Mutational series of an antibody Fv against a nuclease-domain protein

A site made of loops and short strands asks a binder to satisfy backbone hydrogen-bonding groups while accommodating the side chains between them. On the target, a Phage-Barnase-EndoU-ColicinE5/D-RelE like nuclease 2 domain-containing protein, those side chains were a mixture of charged, polar and hydrophobic. All structures and binding outcomes described here were computed, not measured.

Target sequence: MIALSRNGITIRLPDERWEHIVERHTILADKQQFVLDTLSKPDRILAGNEGALMALRELEPDRWLVVVYREENEDGFVITAFPTRRINSLNRRQQLWP

Starting Fv: VH: QVQLQESGPGLVKPSETLSLTCTVSGFSVSSGQYHWVRQAPGKGLEWLGVIMALGITTYNTPFTSRLTISVDTSKNQFSLKLSSVTAADTAVYYCARNGNFSADHWGQGTLVTVSS VL: EIVLTQSPDFQSVTPKEKVTITCRASQSVKRALHWYQQKPDQSPKLLIKHASKLESGIPSRFSGSGSGTDFTLTINSLEAEDAATYYCQQADEFPYTFGQGTKLEIK

The predicted pose of the binder on its target:
């Protein structure tokens, strides 16, 4: 699976990565397209650990989807994705976009 | 380390096609957003369009019928073709790369004059 | 299309003074507004991204503020080298657009 990031870079989401994400977060099992849409049309992008990026999109009131990904020279890939209600800890991170 | 350089003819006749190339070094032309911006003499900046990964393009509304932006990955270049030019298309043409969510690298610009 | 209107179009300023340039968008661009400096015969140079983030290598006398529709570029203690034309640019949605420019000259 592939999405285009806000920087115009192809971000890969391999099937084995997706299966791992759904194993840990079963609420996402039917939300694969929303994960891809969070990469291409996020509400915000925050700095993650060790150069990773965190794309955020509101999933439902008071709950956000976070997609953690990395961009490299030619393309990028999804590291993980998870839902959260803990916006305060996210708000302490550096906002990279917009 | 990242550099962009415009090249192409400085003089184009009315009704013909303006063709420019931007050579990119330091990054793959397949990675990021690559923009064309122009500036008529004594005027402000005008955004023309962008090309991104997978050849995805978006053009500014007045140019949708005349503008083509394309990539050549073998030469690490992206190009602009503007058809049916008039004197109103006389401008300095800039290429630019958006990385890190902003246009952080610009070419030095090339003047194109449309004249008989 | 999102129209950006800058004010003033032109300003003649004395060194060491504080200069304020405004940019107003026709609809919210959130914080997706950038400021560029352009000196004669040069490419535009990014000063401020995302309304208020200073680009690396830009002097700290430059600052930006605002969100939504109203944005401000401030130059504290103007220097002679700051004589240039300044543009705001929105990057919230395509087509990207620029303000008409503000020319600063030194008295």
């Amino acid at each position: 699976m592939i999405a285009l990031s806000r920087n115009g870079i192809t971000i890969r989401l391999p099937d084995e990565r997706w299966e791992h994400i759904v194993e840990r977060h079963t609420i996402l099992a039917d939300k694969q397209q929303f994960v891809l849409d969070t990469l291409s049309k996020p509400d915000r992008i925050l700095a993650g650990n060790e150069g990773a990026l965190m794309a955020l999109r509101e999933l439902e009131p008071d709950r956000w989807l976070v997609v953690v990904y990395r961009e490299e020279n030619e393309d990028g890939f999804v590291i993980t994705a998870f839902p959260t209600r803990r916006i305060n800890s996210l708000n302490r991170r550096q906002q990279l976009w917009p | 380390q990242v550099q962009l350089q415009e090249s192409g003819p400085g003089l184009v006749k009315p009704s013909e096609t303006l063709s420019l190339t931007c050579t990119v070094s330091g990054f793959s032309v397949s990675s990021g957003q690559y923009h064309w911006v122009r500036q008529a003499p004594g005027k402000g900046l005008e955004w023309l369009g962008v090309i991104m990964a997978l050849g995805i393009t978006t053009y500014n509304t007045p140019f949708t019928s005349r503008l083509t932006i394309s990539v050549d990955t073998s030469k690490n270049q992206f190009s602009l073709k503007l058809s049916s030019v008039t004197a109103a298309d006389t401008a300095v043409y800039y290429c630019a790369r958006n990385g890190n969510f902003s246009a952080d690298h610009w070419g030095q610009g090339t003047l194109v004059t449309v004249s008989s | 299309e999102i129209v950006l209107t800058q004010s003033p179009d032109f300003q003649s300023v004395t060194p060491k003074e504080k200069v304020t340039i405004t940019c107003r968008a026709s609809q919210s661009v959130k914080r997706a507004l950038h400021w560029y400096q352009q000196k004669p015969d040069q490419s535009p140079k990014l000063l401020i991204k995302h309304a208020s983030k200073l680009e690396s290598g830009i002097p700290s006398r430059f600052s930006g503020s605002g969100s939504g529709t109203d944005f401000t570029l401030t130059i504290n203690s103007l220097e002679a080298e700051d004589a240039a034309t300044y543009y705001c640019q929105q990057a919230d949605e395509f087509p990207y657009t620029f303000g008409q420019g503000t020319k600063l000259e030194i008295k």

Numbering is sequential along each chain rather than by an antibody scheme, and binder residues are marked heavy or light. In the starting model, heavy Gln33, Met52 and Ala53 lay along target residues 4 to 9, and heavy Phe101 reached from that segment to target Trp97. Heavy Ser28 and Ser31 met target Glu74, while light Arg31 and His50 rested on target Pro98. Each round tested a mutation in the parent, meaning the best design so far.

Round 1 tested light Ala91→Asn in CDR-L3, where the alanine only grazed target Arg6. The mutation produced tighter predicted binding than the parent and was carried forward. The new residue hydrogen-bonded to target Arg6 through its backbone, and heavy Ser31 and Gly32 gained bonds to the target backbone, suggesting that the loops had settled more favorably.

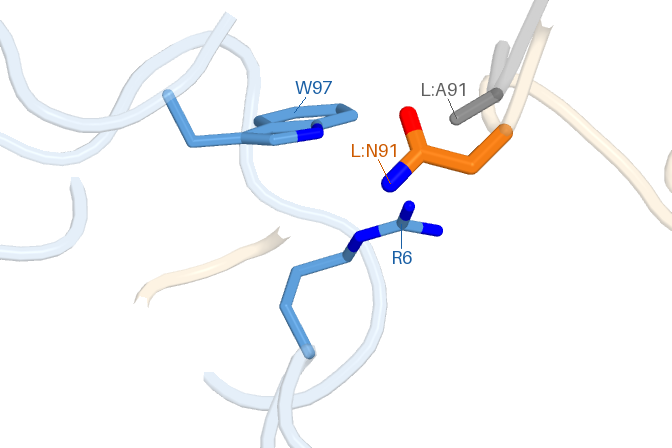
Light Ala91→Asn, with the old side chain gray, the new one orange, and target Arg6 and Trp97 blue. Dashes in these pictures mark polar contacts in a single prediction; the description keeps to bonds found in a majority of the models.

Round 2 made heavy Phe101→Tyr in CDR-H3. The phenylalanine packed against target Arg6, Asn7, Ile45, Leu96 and Trp97, and its backbone bonded to Asn7. Predicted binding held about steady, and the parent stayed. Tyrosine kept these contacts, presumably through the shared aromatic ring, although the heavy-chain bonds gained in round 1 disappeared.

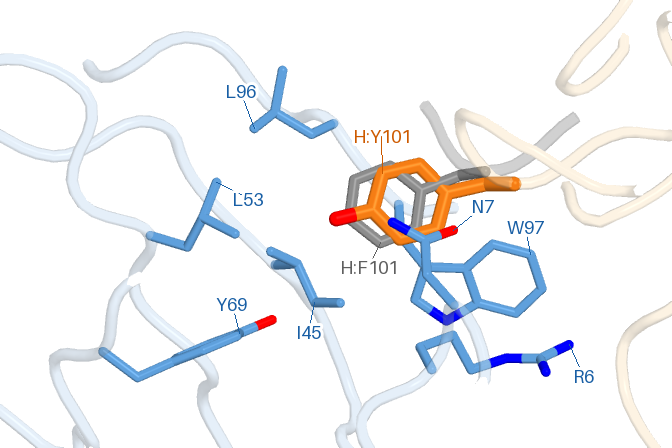
Heavy Phe101→Tyr among target residues including Arg6, Asn7, Ile45, Leu96 and Trp97.

In round 3, light Asn91→Lys replaced the residue whose backbone bonded to target Arg6. Modelled association was strongly disfavored relative to the parent. No reliable binding orientation emerged, possibly because lysine brought a positive charge close to that arginine.

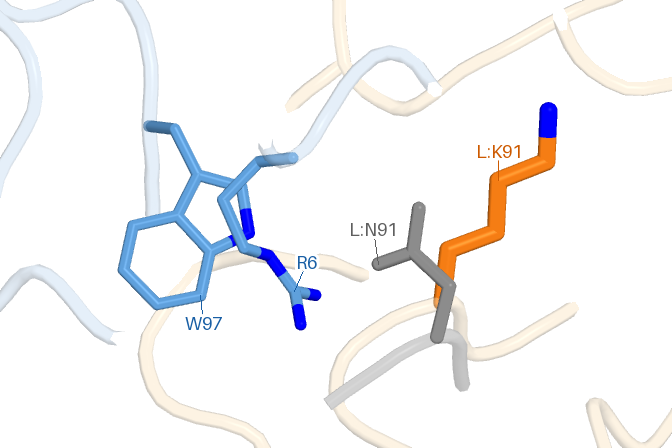
Light Asn91→Lys with target Arg6 and Trp97.

Round 4 introduced heavy Gly32→Tyr in CDR-H1, where the glycine shared a backbone hydrogen bond with target Gly8. The predicted verdict was a severely impaired binder. The complex could not be modelled with confidence, and a large ring may not have fitted where the backbones met.

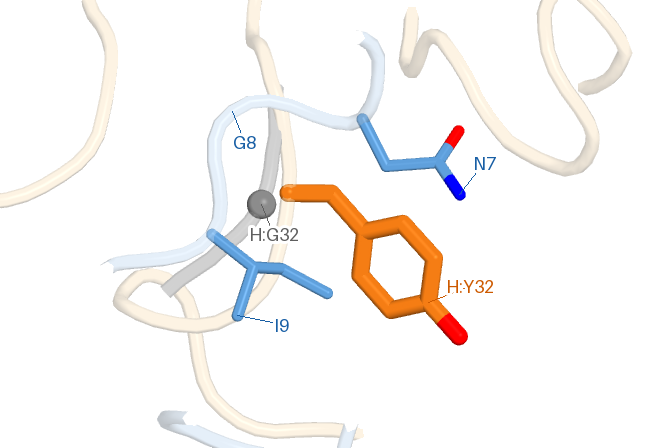
Heavy Gly32→Tyr beside target Asn7, Gly8 and Ile9.

Round 5 altered the same partner of target Gly8 with heavy Gly32→Gln. According to the model, binding decreased sharply, and the placement was again uncertain. That two such different side chains fared poorly suggested a need for glycine's small size or backbone freedom.

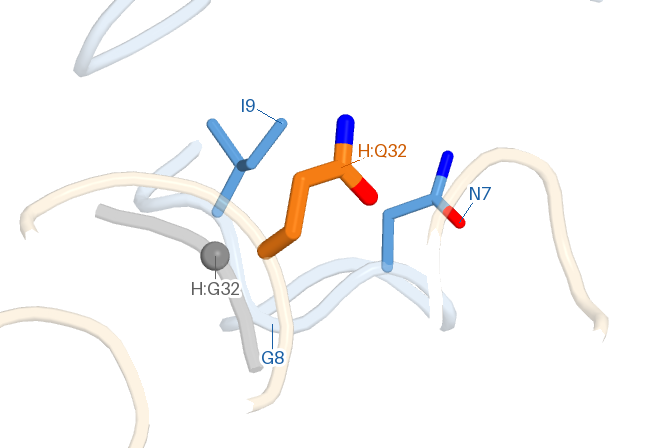
Heavy Gly32→Gln beside target Asn7, Gly8 and Ile9.

Round 6 made heavy Met52→Ile in CDR-H2, where the parent's methionine lay against target Gly8. For predicted binding, this was very harmful. No dependable complex was obtained. Isoleucine is also hydrophobic, but its branch near the backbone may have prevented the close fit of flexible methionine.

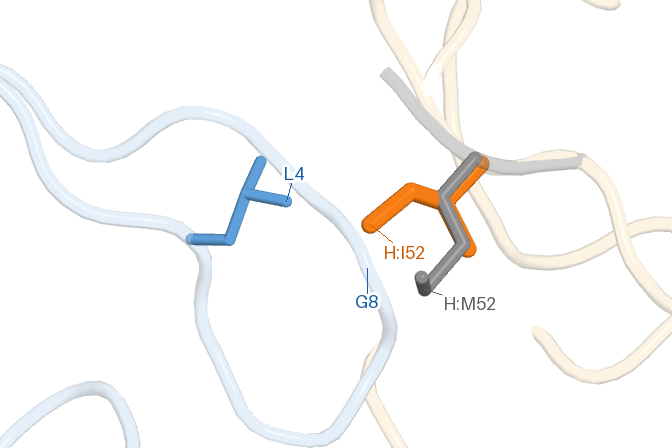
Heavy Met52→Ile, laid onto the parent's pose, with target Leu4 and Gly8.

Round 7 tested light Ala32→Trp in CDR-L1, at an alanine that brushed target Trp97 and Pro98. It produced far looser predicted binding than the parent. The binding geometry was left unresolved, and the indole probably needed more room than was available.

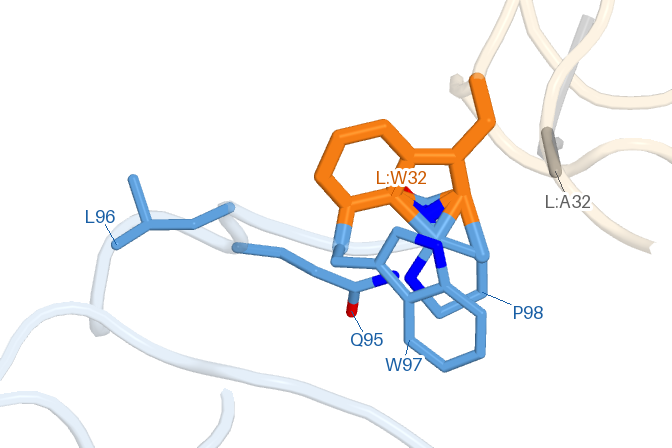
Light Ala32→Trp with target Gln95, Leu96, Trp97 and Pro98.

Round 8 introduced heavy Gln33→His in CDR-H1. The glutamine bonded to the backbone of target Arg6 and engaged target Asn7 through packing and a backbone-to-backbone bond. Predicted binding was much lower. With no trustworthy placement, one could only infer that the shorter, rigid imidazole failed to reproduce the amide's fit.

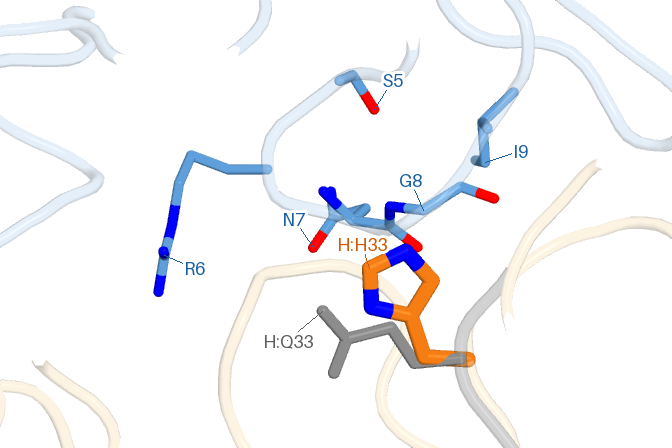
Heavy Gln33→His, laid onto the parent's pose, with target Ser5 through Ile9.

In round 9, light Asp92→Leu replaced a CDR-L3 residue in marginal contact with target Arg6 and Trp97. Modelled association was favored over the parent, and the mutation was kept alongside light Asn91. Leucine packed against target Trp97 while its backbone bonded to Arg6. A nonpolar side chain likely suited the indole better than a carboxylate, despite the nearby positive charge.

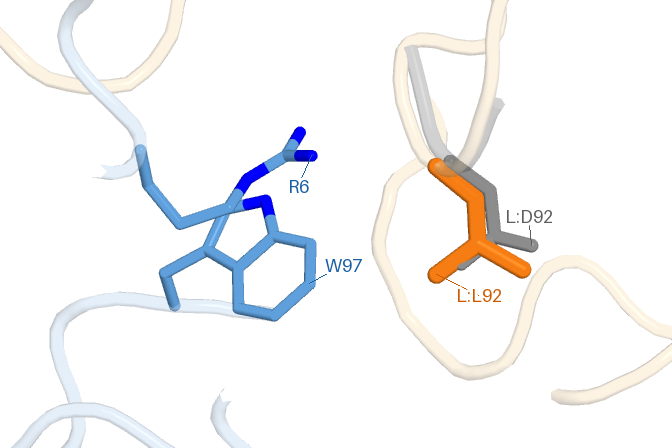
Light Asp92→Leu with target Arg6 and Trp97.

Round 10 made light Tyr96→Ser in CDR-L3, where the tyrosine only skimmed target Arg6. The computed verdict was an impaired binder. Serine made no consistent contact with the target. The ring may have supported the surrounding loops, a role its slight direct contact would not reveal.

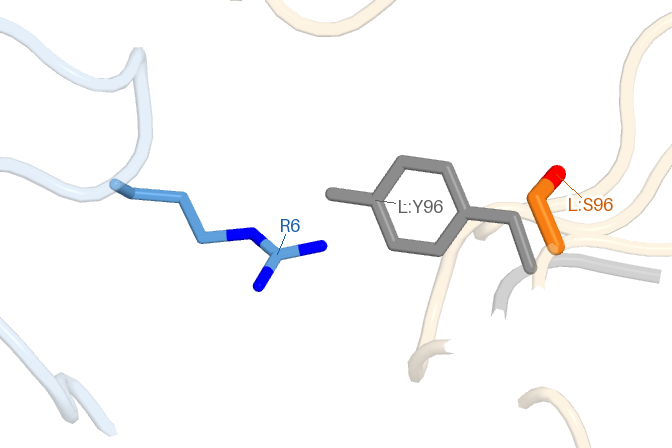
Light Tyr96→Ser with target Arg6.

Round 11 tested light Asn91→His, again at the residue whose backbone bonded to target Arg6. In the model, binding was essentially unaffected, so asparagine stayed. Histidine kept that bond and added one to target Trp97, but heavy Ser28 and Gly32 lost bonds to target Asn73 and Gly8, respectively, perhaps cancelling the gain.

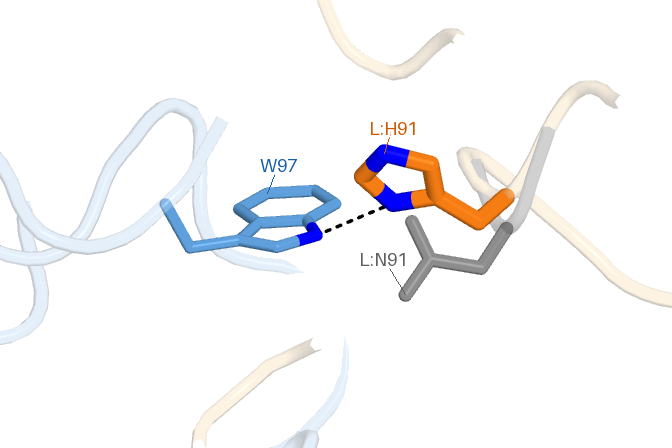
Light Asn91→His with target Trp97.

In round 12, heavy Phe101→Leu replaced the ring nestled among target Arg6, Asn7, Ile45, Leu96 and Trp97. The mutation was harmful to predicted binding. Leucine reached the same residues and kept the backbone bond, while heavy Met52 lost contact with target Leu4. Since tyrosine had been tolerated, a broad aromatic face probably filled this space better.

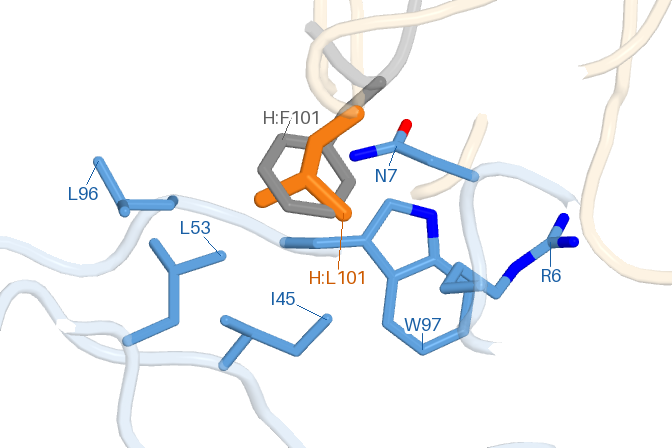
Heavy Phe101→Leu with target Arg6, Asn7, Ile45, Leu53, Leu96 and Trp97.

Round 13 introduced heavy Asn100→Arg in CDR-H3, where the asparagine scarcely reached target Asn7. It produced looser predicted binding than the parent. Arginine made only glancing contact with target Asn7 and Leu53, and heavy Leu54 gained packing against target Thr10. These contacts did not explain the decline.

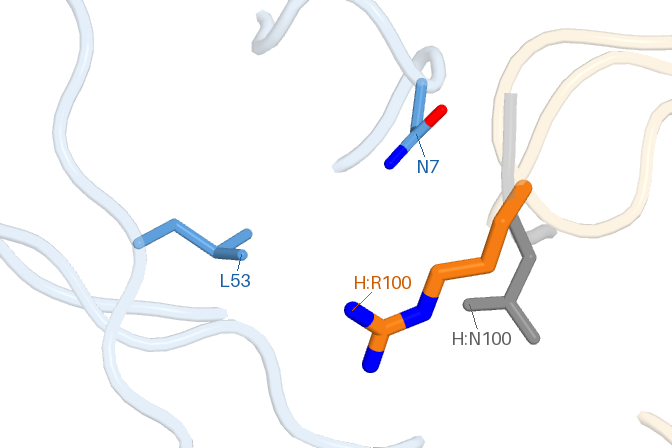
Heavy Asn100→Arg with target Asn7 and Leu53.

Round 14 made heavy Met52→Asn, at a methionine that in this parent touched both target Leu4 and Gly8. Predicted binding was far lower, and no convincing arrangement of the complex emerged. Together with the isoleucine result, this suggested that the position needed a long, unbranched, nonpolar side chain.

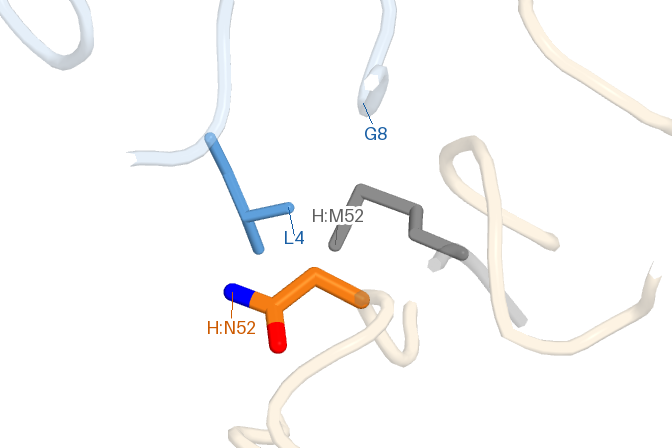
Heavy Met52→Asn with target Leu4 and Gly8.

Round 15 tested heavy Ala103→Ile, at a CDR-H3 residue without persistent target contact. Modelled association was favored over the parent, and the variant became the new parent. Isoleucine made no lasting contact either, so the contacts offered no explanation. Firmer packing within the Fv was one possibility.

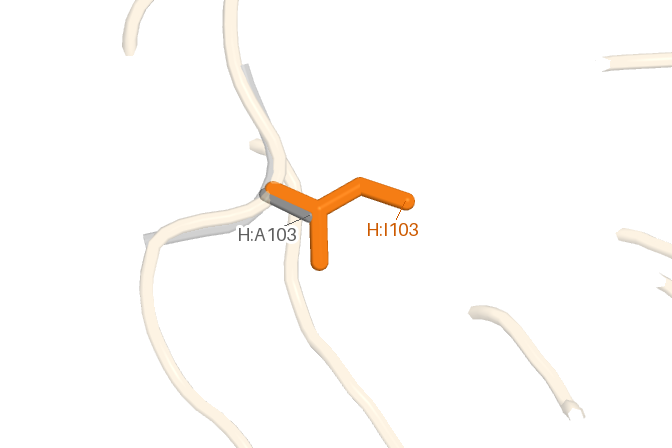
Heavy Ala103→Ile, with no target residue close enough to be drawn.

In round 16, heavy Gln33→Arg replaced the glutamine that bonded to the backbones of target Arg6 and Asn7. The predicted verdict was a greatly impaired binder. Arginine preserved both bonds but placed its charge near target Arg6, and heavy Met52 and Ala53 lost their hold on target Gly8 and Ile9. Bulk and repulsion may both have contributed.

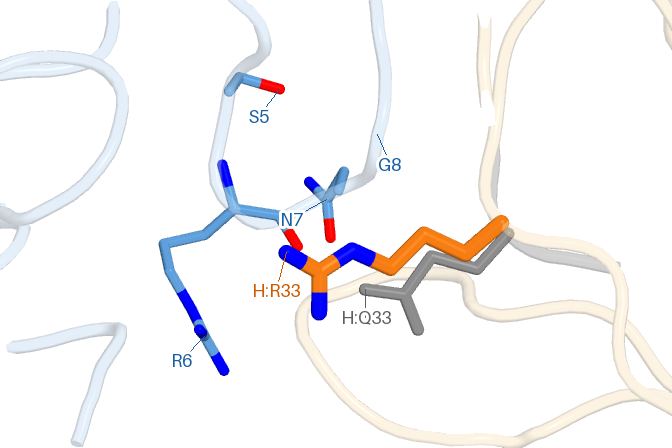
Heavy Gln33→Arg with target Ser5, Arg6, Asn7 and Gly8.

Round 17 made heavy Gln33→Tyr at the same partner of target Arg6 and Asn7. According to the model, binding decreased greatly. Tyrosine bonded instead to the backbone of target Ser5 and lay against Asn7 and Gly8. Heavy Asn100 gained a backbone bond to target Asn7, but the same CDR-H2 contacts were lost as with arginine. Histidine, arginine and tyrosine all seemed too bulky or too rigid to replace a slender, neutral amide.

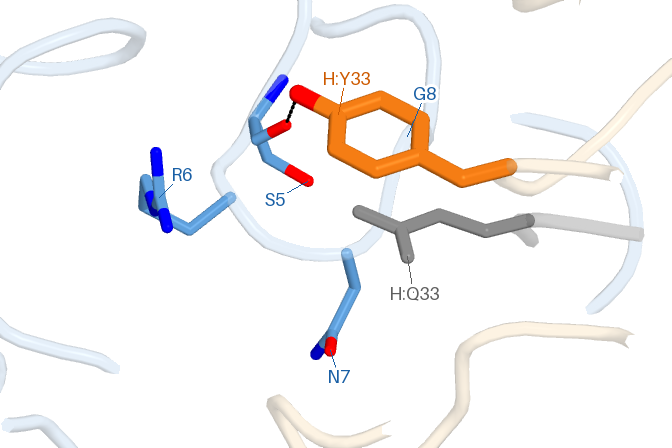
Heavy Gln33→Tyr with target Ser5, Arg6, Asn7 and Gly8.

The best design of the series was the round 15 variant, carrying light Ala91→Asn + light Asp92→Leu + heavy Ala103→Ile. Its predicted binding was far better than that of the start, and its interface was modelled with confidence.

Final Fv: VH: QVQLQESGPGLVKPSETLSLTCTVSGFSVSSGQYHWVRQAPGKGLEWLGVIMALGITTYNTPFTSRLTISVDTSKNQFSLKLSSVTAADTAVYYCARNGNFSIDHWGQGTLVTVSS VL: EIVLTQSPDFQSVTPKEKVTITCRASQSVKRALHWYQQKPDQSPKLLIKHASKLESGIPSRFSGSGSGTDFTLTINSLEAEDAATYYCQQNLEFPYTFGQGTKLEIK

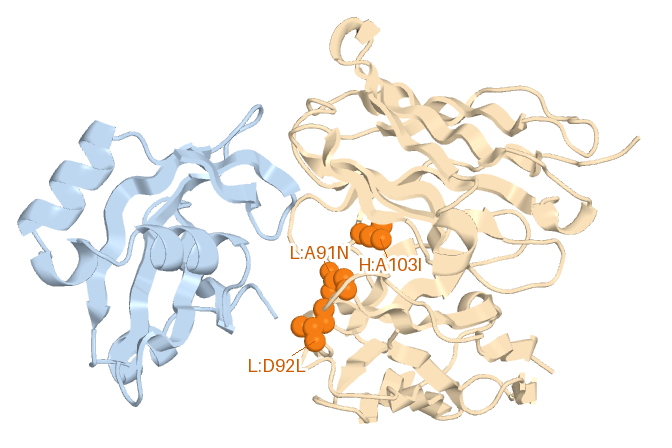
The whole final complex, with the target pale blue, the binder pale orange, and side chains that differ from the start as orange spheres.

Overall, the predictions favored a heavy chain that closely followed target Leu4 through Ile9, with glycine at heavy 32, glutamine at heavy 33 and flexible, nonpolar methionine at heavy 52. Heavy Ala53 and Ile56 also lined this segment, and heavy Ser28 and Ser31 engaged the target's Asn73–Glu74 loop, although these positions were not varied. Heavy 101 did best with an aromatic ring, phenylalanine or tyrosine, between target Arg6, Asn7, Ile45, Leu96 and Trp97.

Near target Arg6 and Trp97, the predictions favored polar asparagine or histidine at light 91, hydrophobic leucine at light 92 and tyrosine over serine at light 96. Away from direct contact, they preferred isoleucine to alanine at heavy 103. They disfavored lysine or arginine near target Arg6 and Asn7 (light 91, heavy 33 and heavy 100), added bulk at heavy 32, heavy 33 or light 32, and branched or short polar side chains at heavy 52.